# Nanobody designs against a Planctomycetota nucleotidyltransferase domain-containing protein

Target sequence: MNPDPASLEIARSFVRRAASDVRVVEGYLFGSRARGAATEESDFDILLVSPDFEGVKPHKRPVPLFRHWDYSVSGLDLLCFTPEEFSRSRGMLSIVADVLPTAVPLHP

Starting nanobody (both chains are numbered sequentially): DVQLVESGGGLVQPGGSLRLSCAYSGSTYSIDAVDWYRQAPGKERELVAGIYNWGDDDADSTNYADSVKGRFTISRDSAKNTVYLQMNSLKPEDTAVYYCNALEGEGWTNNQYWGQGTQVTVSS

Structure prediction before any mutation:
Amino acid sequence: MNPDPASLEIARSFVRRAASDVRVVEGYLFGSRARGAATEESDFDILLVSPDFEGVKPHKRPVPLFRHWDYSVSGLDLLCFTPEEFSRSRGMLSIVADVLPTAVPLHP
Amino acid sequence: DVQLVESGGGLVQPGGSLRLSCAYSGSTYSIDAVDWYRQAPGKERELVAGIYNWGDDDADSTNYADSVKGRFTISRDSAKNTVYLQMNSLKPEDTAVYYCNALEGEGWTNNQYWGQGTQVTVSS
């Protein structure tokens, strides 16, 4: 629940830069960094919701956004959903339903 | 797993040129992007150039760091599973280990792989 302030600022800075390319309607930090269980080597786990992902295959959605990431920090895992997919996934057994209870919002 | 082998590094005088190669193999899924990063001693790893396919067509998109625009060109030879970085008008500040990075994906899976790096030294 309590990410360190540096992790939170790094994640928010990334989302701000990503928002220059796609309309980010929701963003979340999840995983060990969101739970306060991370080490310096832990990857960042970020989920983005954007209508601009419509018509783009899920694995391709993050590709242009990775350019905004500073890999000197650590690695990034990025999940990119449309609003409809995100809403649907919250109501069923899914990775979204699994991670969202401990996720930390990253409002642009 | 994807294997990446960089080659083409070396010592070159300022103003010279080098062509780096990144040969990739072993992918199970689509290779969505291949990027070149560089890291100088005591510096952060930085993106140099990337080549990627975001749509369903065969057309690749490219991007470049501002510091290398007009001097470096990234390209792909799909028949050889190789991405090239042509580096012209090299400067001492281009000295670094250059790494390629591949993004592989299918469905909701995204995997990243790094090469071992190749040293580029620009010195008189």

All structures and binding outcomes here are computed predictions, with no measurements behind them.

## L103→W/N110→Y

Predicted binding with L103→W/N110→Y is far weaker than for the starting design, which stays. In CDR3, L103 rests on the target's V63 and F66, while N110 hydrogen-bonds to the target's H59 backbone. The variant has no reliable pose. Two larger rings may crowd this patch, but their effects cannot be separated.

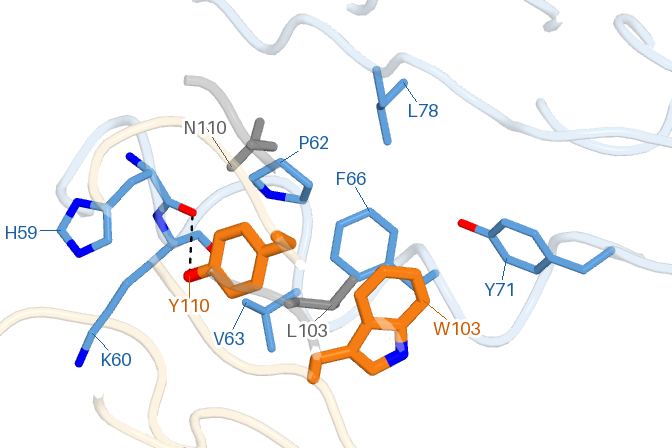
L103→W/N110→Y near target H59, V63 and F66, with old side chains gray, new ones orange and target residues blue. Throughout, dashed lines are the polar contacts of just the one model drawn; a bond that most other predictions lack is treated as absent in the text.

## E106→S/G107→L

E106→S/G107→L is predicted to reduce binding sharply and is dropped. In CDR3, E106 only grazes the target's H59, whereas G107 pairs with it backbone to backbone. The variant cannot be placed with confidence, perhaps because the loop needs glycine's flexibility.

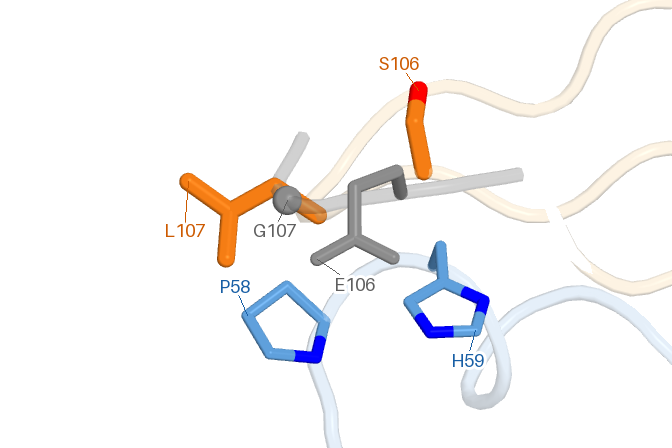
E106→S/G107→L overlaid on the earlier pose, beside target P58 and H59.

## W54→Y/G55→R

Predicted affinity goes up with W54→Y/G55→R, making this the best design so far. In CDR2, Y54 keeps tryptophan's packing against the target's V56, K60, R61 and P64, though it loses a hydrogen bond to the K60 backbone. Where glycine hardly reached the target, R55 hydrogen-bonds to the target's G55 backbone and leans on V56. Binder D56 also gains contact with target K57. The wider footprint may explain the gain.

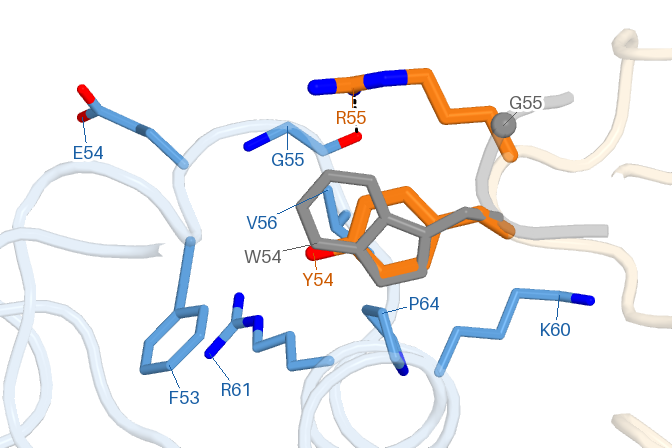
W54→Y/G55→R with target G55, V56, K60, R61 and P64.

## W108→Y/N110→T

The modelled interface after W108→Y/N110→T is plausibly more stable, and both CDR3 changes carry forward. Y108 retains packing on the target's P58 and F81 and adds a hydrogen bond to E85, a likely benefit of its hydroxyl. T110, like asparagine, bonds to the target's H59 backbone and touches F66. Binder Q112 gains contact with target F66, while binder D32 leaves target V63.

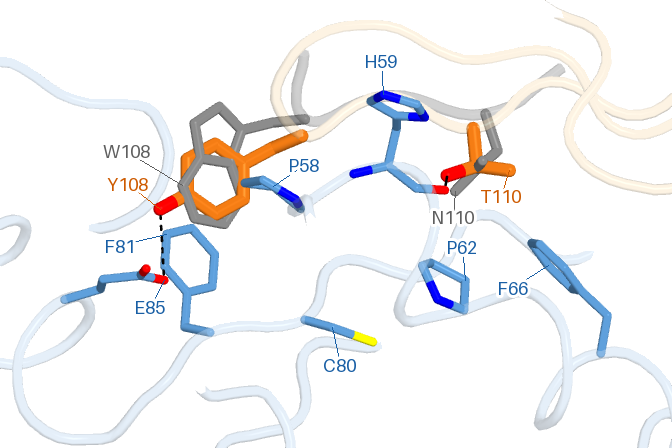
W108→Y/N110→T with target P58, H59, F66, F81 and E85.

## G50→R/G107→L

G50→R/G107→L greatly reduces predicted target engagement relative to the best design so far and is discarded. In CDR2, G50 scarcely meets the target's R67, while R50 hydrogen-bonds to the target's V63 backbone. L107 in CDR3 keeps the backbone bond to target H59. These contacts do not explain the loss, although both designs containing L107 fare very poorly.

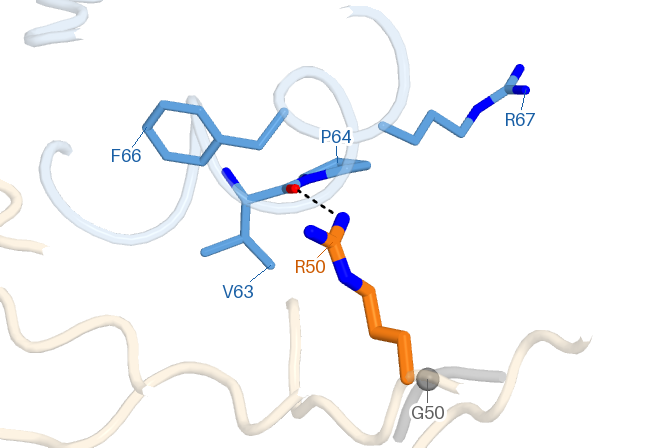
G50→R near target V63, P64, F66 and R67.

## L103→M/T110→N

The prediction for L103→M/T110→N is essentially unchanged binding, so neither is adopted here. M103 covers the target's V63 and F66 as leucine does, and N110 keeps threonine's contacts with the target's H59 backbone and F66. Both CDR3 positions appear to accept chemically similar replacements.

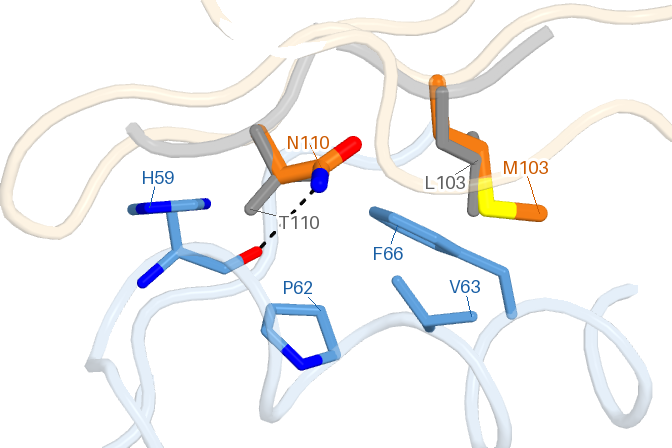
L103→M/T110→N with target H59, P62, V63 and F66.

## D32→S/Y108→R

Predicted affinity falls steeply for D32→S/Y108→R, which is set aside without a dependable pose. D32 in CDR1 hydrogen-bonds to the target's H59 and forms a salt bridge with K60, which serine cannot do. Arginine replaces the CDR3 ring that sits on target P58 and F81 and bonds to E85. Either loss could matter.

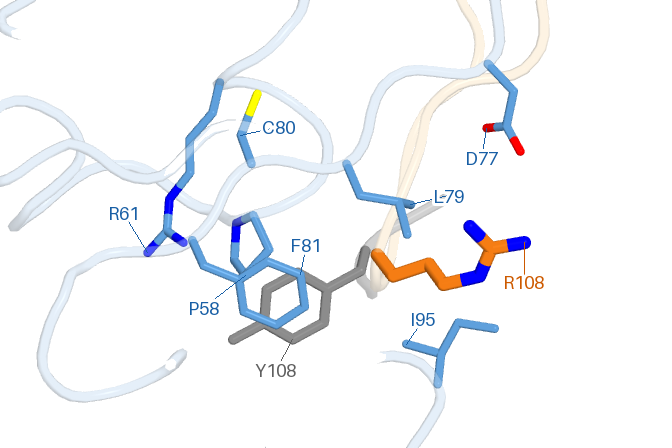
Y108→R overlaid on the earlier pose, near target P58, R61 and F81.

## D56→Y/Y108→F

After D56→Y/Y108→F, the modelled interface is plausibly less stable, and the pair is not kept. D56 in CDR2 forms salt bridges with the target's K57 and K60, whereas Y56 only brushes target G55. F108 packs against the target's P58, C80, F81 and E85 but has no hydroxyl to bond with E85. Each change removes polar pairing that extra packing apparently cannot replace.

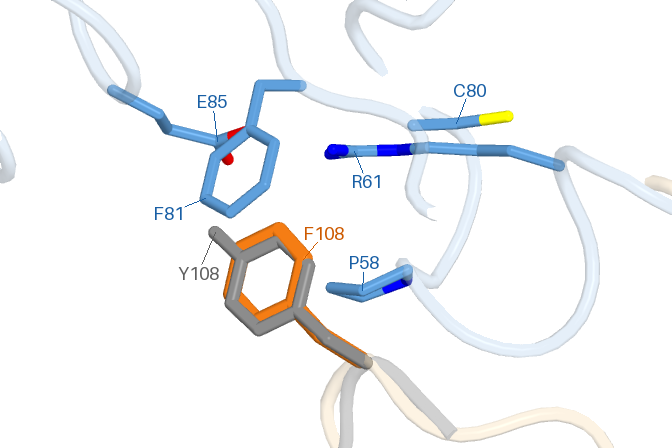
Y108→F with target P58, C80, F81 and E85.

## A33→G/L103→M

A33→G/L103→M improves predicted target engagement and becomes the best design so far. In CDR1, A33 lightly touches the target's V63 and R67, and G33 only V63. M103 keeps leucine's contacts with target V63 and F66. The gains lie elsewhere: binder D32 packs against target K60, and framework N63 contacts and hydrogen-bonds to target R67. Removing a methyl group may let the binder settle differently, though neither change is tested alone.

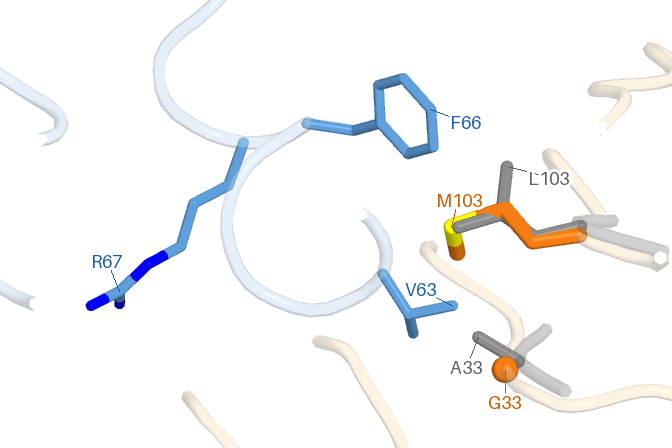
A33→G/L103→M with target V63, F66 and R67.

## G105→H/Q112→F

G105→H/Q112→F is predicted to weaken binding greatly and is rejected. In CDR3, the G105 backbone hydrogen-bonds to the target's H59. Q112 lies against target F66 and Y71 and bonds to Y71 and the L76 backbone. No credible pose emerges for the variant. Phenylalanine cannot make glutamine's side-chain bonds, and histidine may distort the loop.

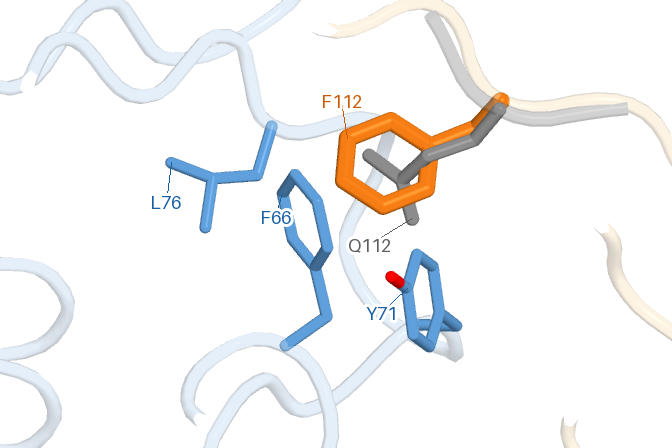
Q112→F overlaid on the earlier pose, near target F66, Y71 and L76.

## G105→A/E106→D

Predicted affinity drops sharply with G105→A/E106→D, leaving the best design so far in place. The variant has no trustworthy pose despite two modest CDR3 changes. E106 makes little contact with the target's H59, while G105 bonds to it through the backbone. This suggests a need for glycine at 105, though shortening E106 could also contribute.

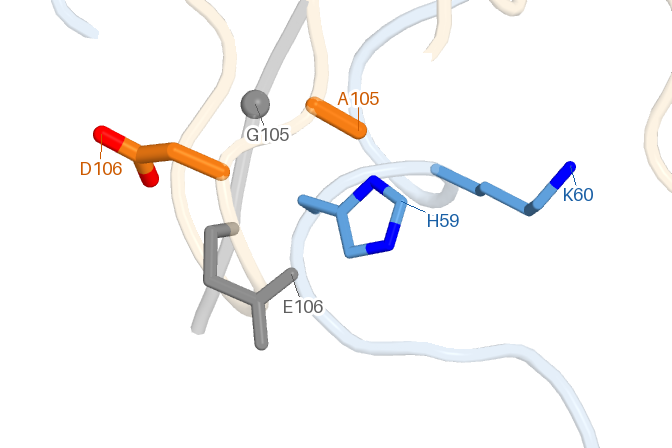
G105→A/E106→D overlaid on the earlier pose, beside target H59 and K60.

## N53→D/T109→R

The modelled interface after N53→D/T109→R is about as stable as before, and neither change is retained. In CDR2, D53 keeps its backbone bond to the target's K60 and trades asparagine's side-chain hydrogen bond for a salt bridge. In CDR3, T109 skims target H59, while R109 forms a salt bridge with target D77. Binder R55 gains a bond to the target's E54 backbone, but binder D32 loses its bridge to target K60, possibly offsetting these additions.

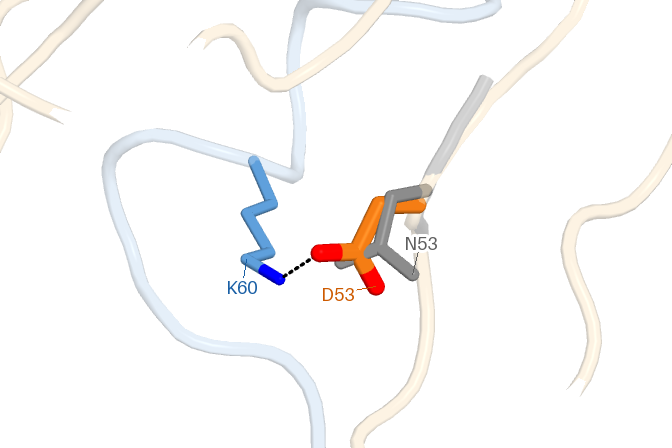
N53→D beside target K60.

## R55→N/M103→Y

Predicted target engagement with R55→N/M103→Y is comparable to the best design so far, which stands. N55 gives up arginine's hold on the target's G55 backbone and V56. Y103 still covers target V63 and F66, so a ring can fit there. Binder Y108 gains packing on target E85, but binder L47 leaves target R67 and binder Y54 leaves target V56 and K60. The contacts do not show why these losses cost so little.

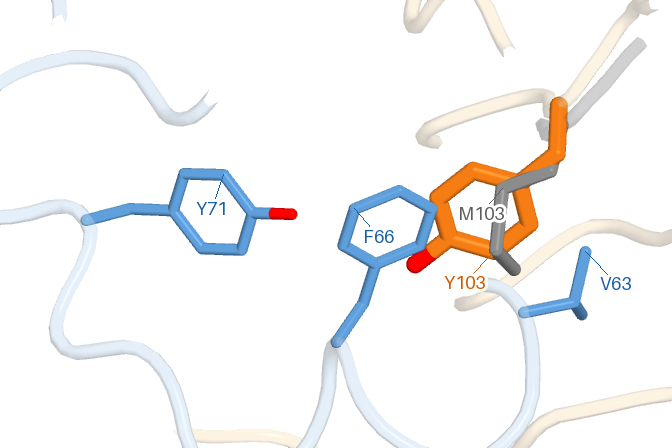
M103→Y with target V63, F66 and Y71.

## Y52→W/T110→I

Y52→W/T110→I is predicted to bind far more weakly and is not taken forward. Y52 in CDR2 rests on the target's V63, and T110 in CDR3 bonds to the target's H59 backbone while touching P62 and F66. The variant's placement is uncertain. Isoleucine lacks a hydrogen-bonding side chain, and tryptophan may be too large.

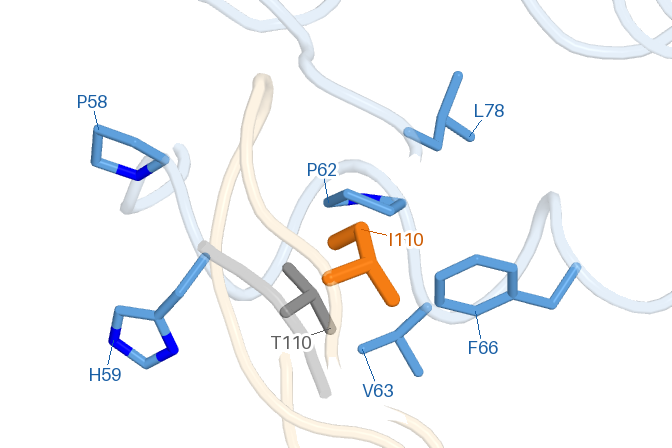
T110→I overlaid on the earlier pose, near target H59, P62 and F66.

## N53→E/E106→L

Predicted affinity goes down for N53→E/E106→L, so it is left out. E53 keeps the backbone bond to the target's K60 and forms a salt bridge with it, but binder D56 loses its own bridge to that lysine. As with D53, the new acid seems to displace an existing partner. L106, like glutamate, hardly touches target H59, so its contribution is unclear.

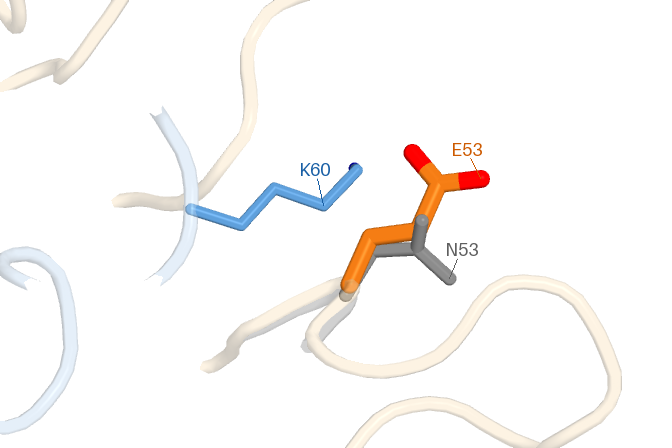
N53→E beside target K60.

## D32→S/Y108→M

The modelled interface after D32→S/Y108→M is plausibly less stable, and the changes are not kept. S32 still touches the target's K60 but loses the salt bridge and the hydrogen bond to H59. M108 stays on target P58 and F81 while losing C80 and the bond to E85. Binder N63 also loses its hydrogen bond to target R67. Packing alone again seems a poor substitute for polar pairing.

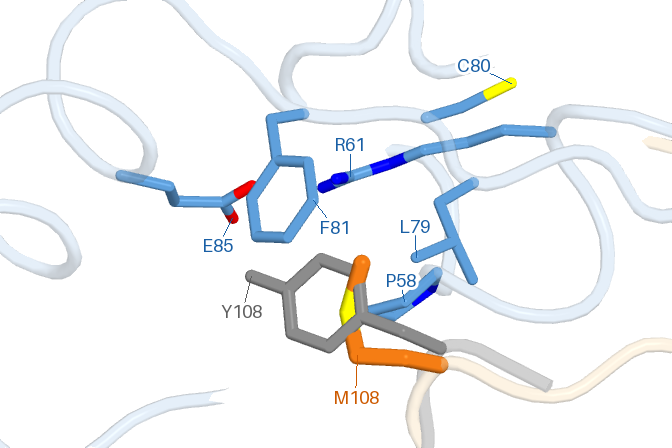
Y108→M with target P58, C80, F81 and E85.

## What this target wants from a binder

The best design overall carries A33→G/W54→Y/G55→R/L103→M/W108→Y/N110→T and is predicted to bind far better than the start, with a confidently modelled interface.

Final sequence: DVQLVESGGGLVQPGGSLRLSCAYSGSTYSIDGVDWYRQAPGKERELVAGIYNYRDDDADSTNYADSVKGRFTISRDSAKNTVYLQMNSLKPEDTAVYYCNAMEGEGYTTNQYWGQGTQVTVSS

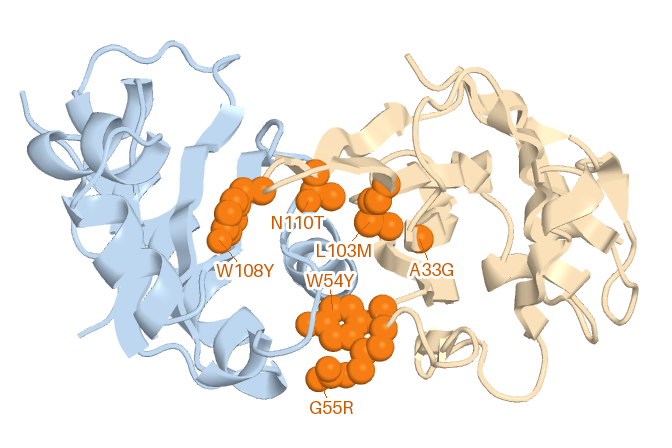
The final complex, with the target pale blue, the binder pale orange and side chains that differ from the start as orange spheres.

The predictions favor a binder that surrounds the target's H59 and K60 with polar partners. Binder D32, N53 and D56 engage target K60, and D32 and D56 also reach H59 and K57, respectively. In CDR3, glycines at 105 and 107 and a small polar residue at 110, threonine or asparagine, bond to target H59.

Around this core, the models favor tyrosine at binder 108, with its ring on target P58 and F81 and its hydroxyl toward E85. They also favor an aromatic at 54 against target R61 and P64, and leucine, methionine or tyrosine at 103 over target V63 and F66. Binder Y52 rests on target V63, and Y37, Q112 and W114 meet target Y71. G33 and R55 arrive in improved designs, though R55 appears replaceable.

Because every change is paired, the cautions are inferences. The predictions argue against replacing G105 or G107, removing the acids at 32 or 56, losing the hydroxyl at 108, or putting larger hydrophobic residues at 110 or 112. Another acid aimed at target K60 brings no predicted gain.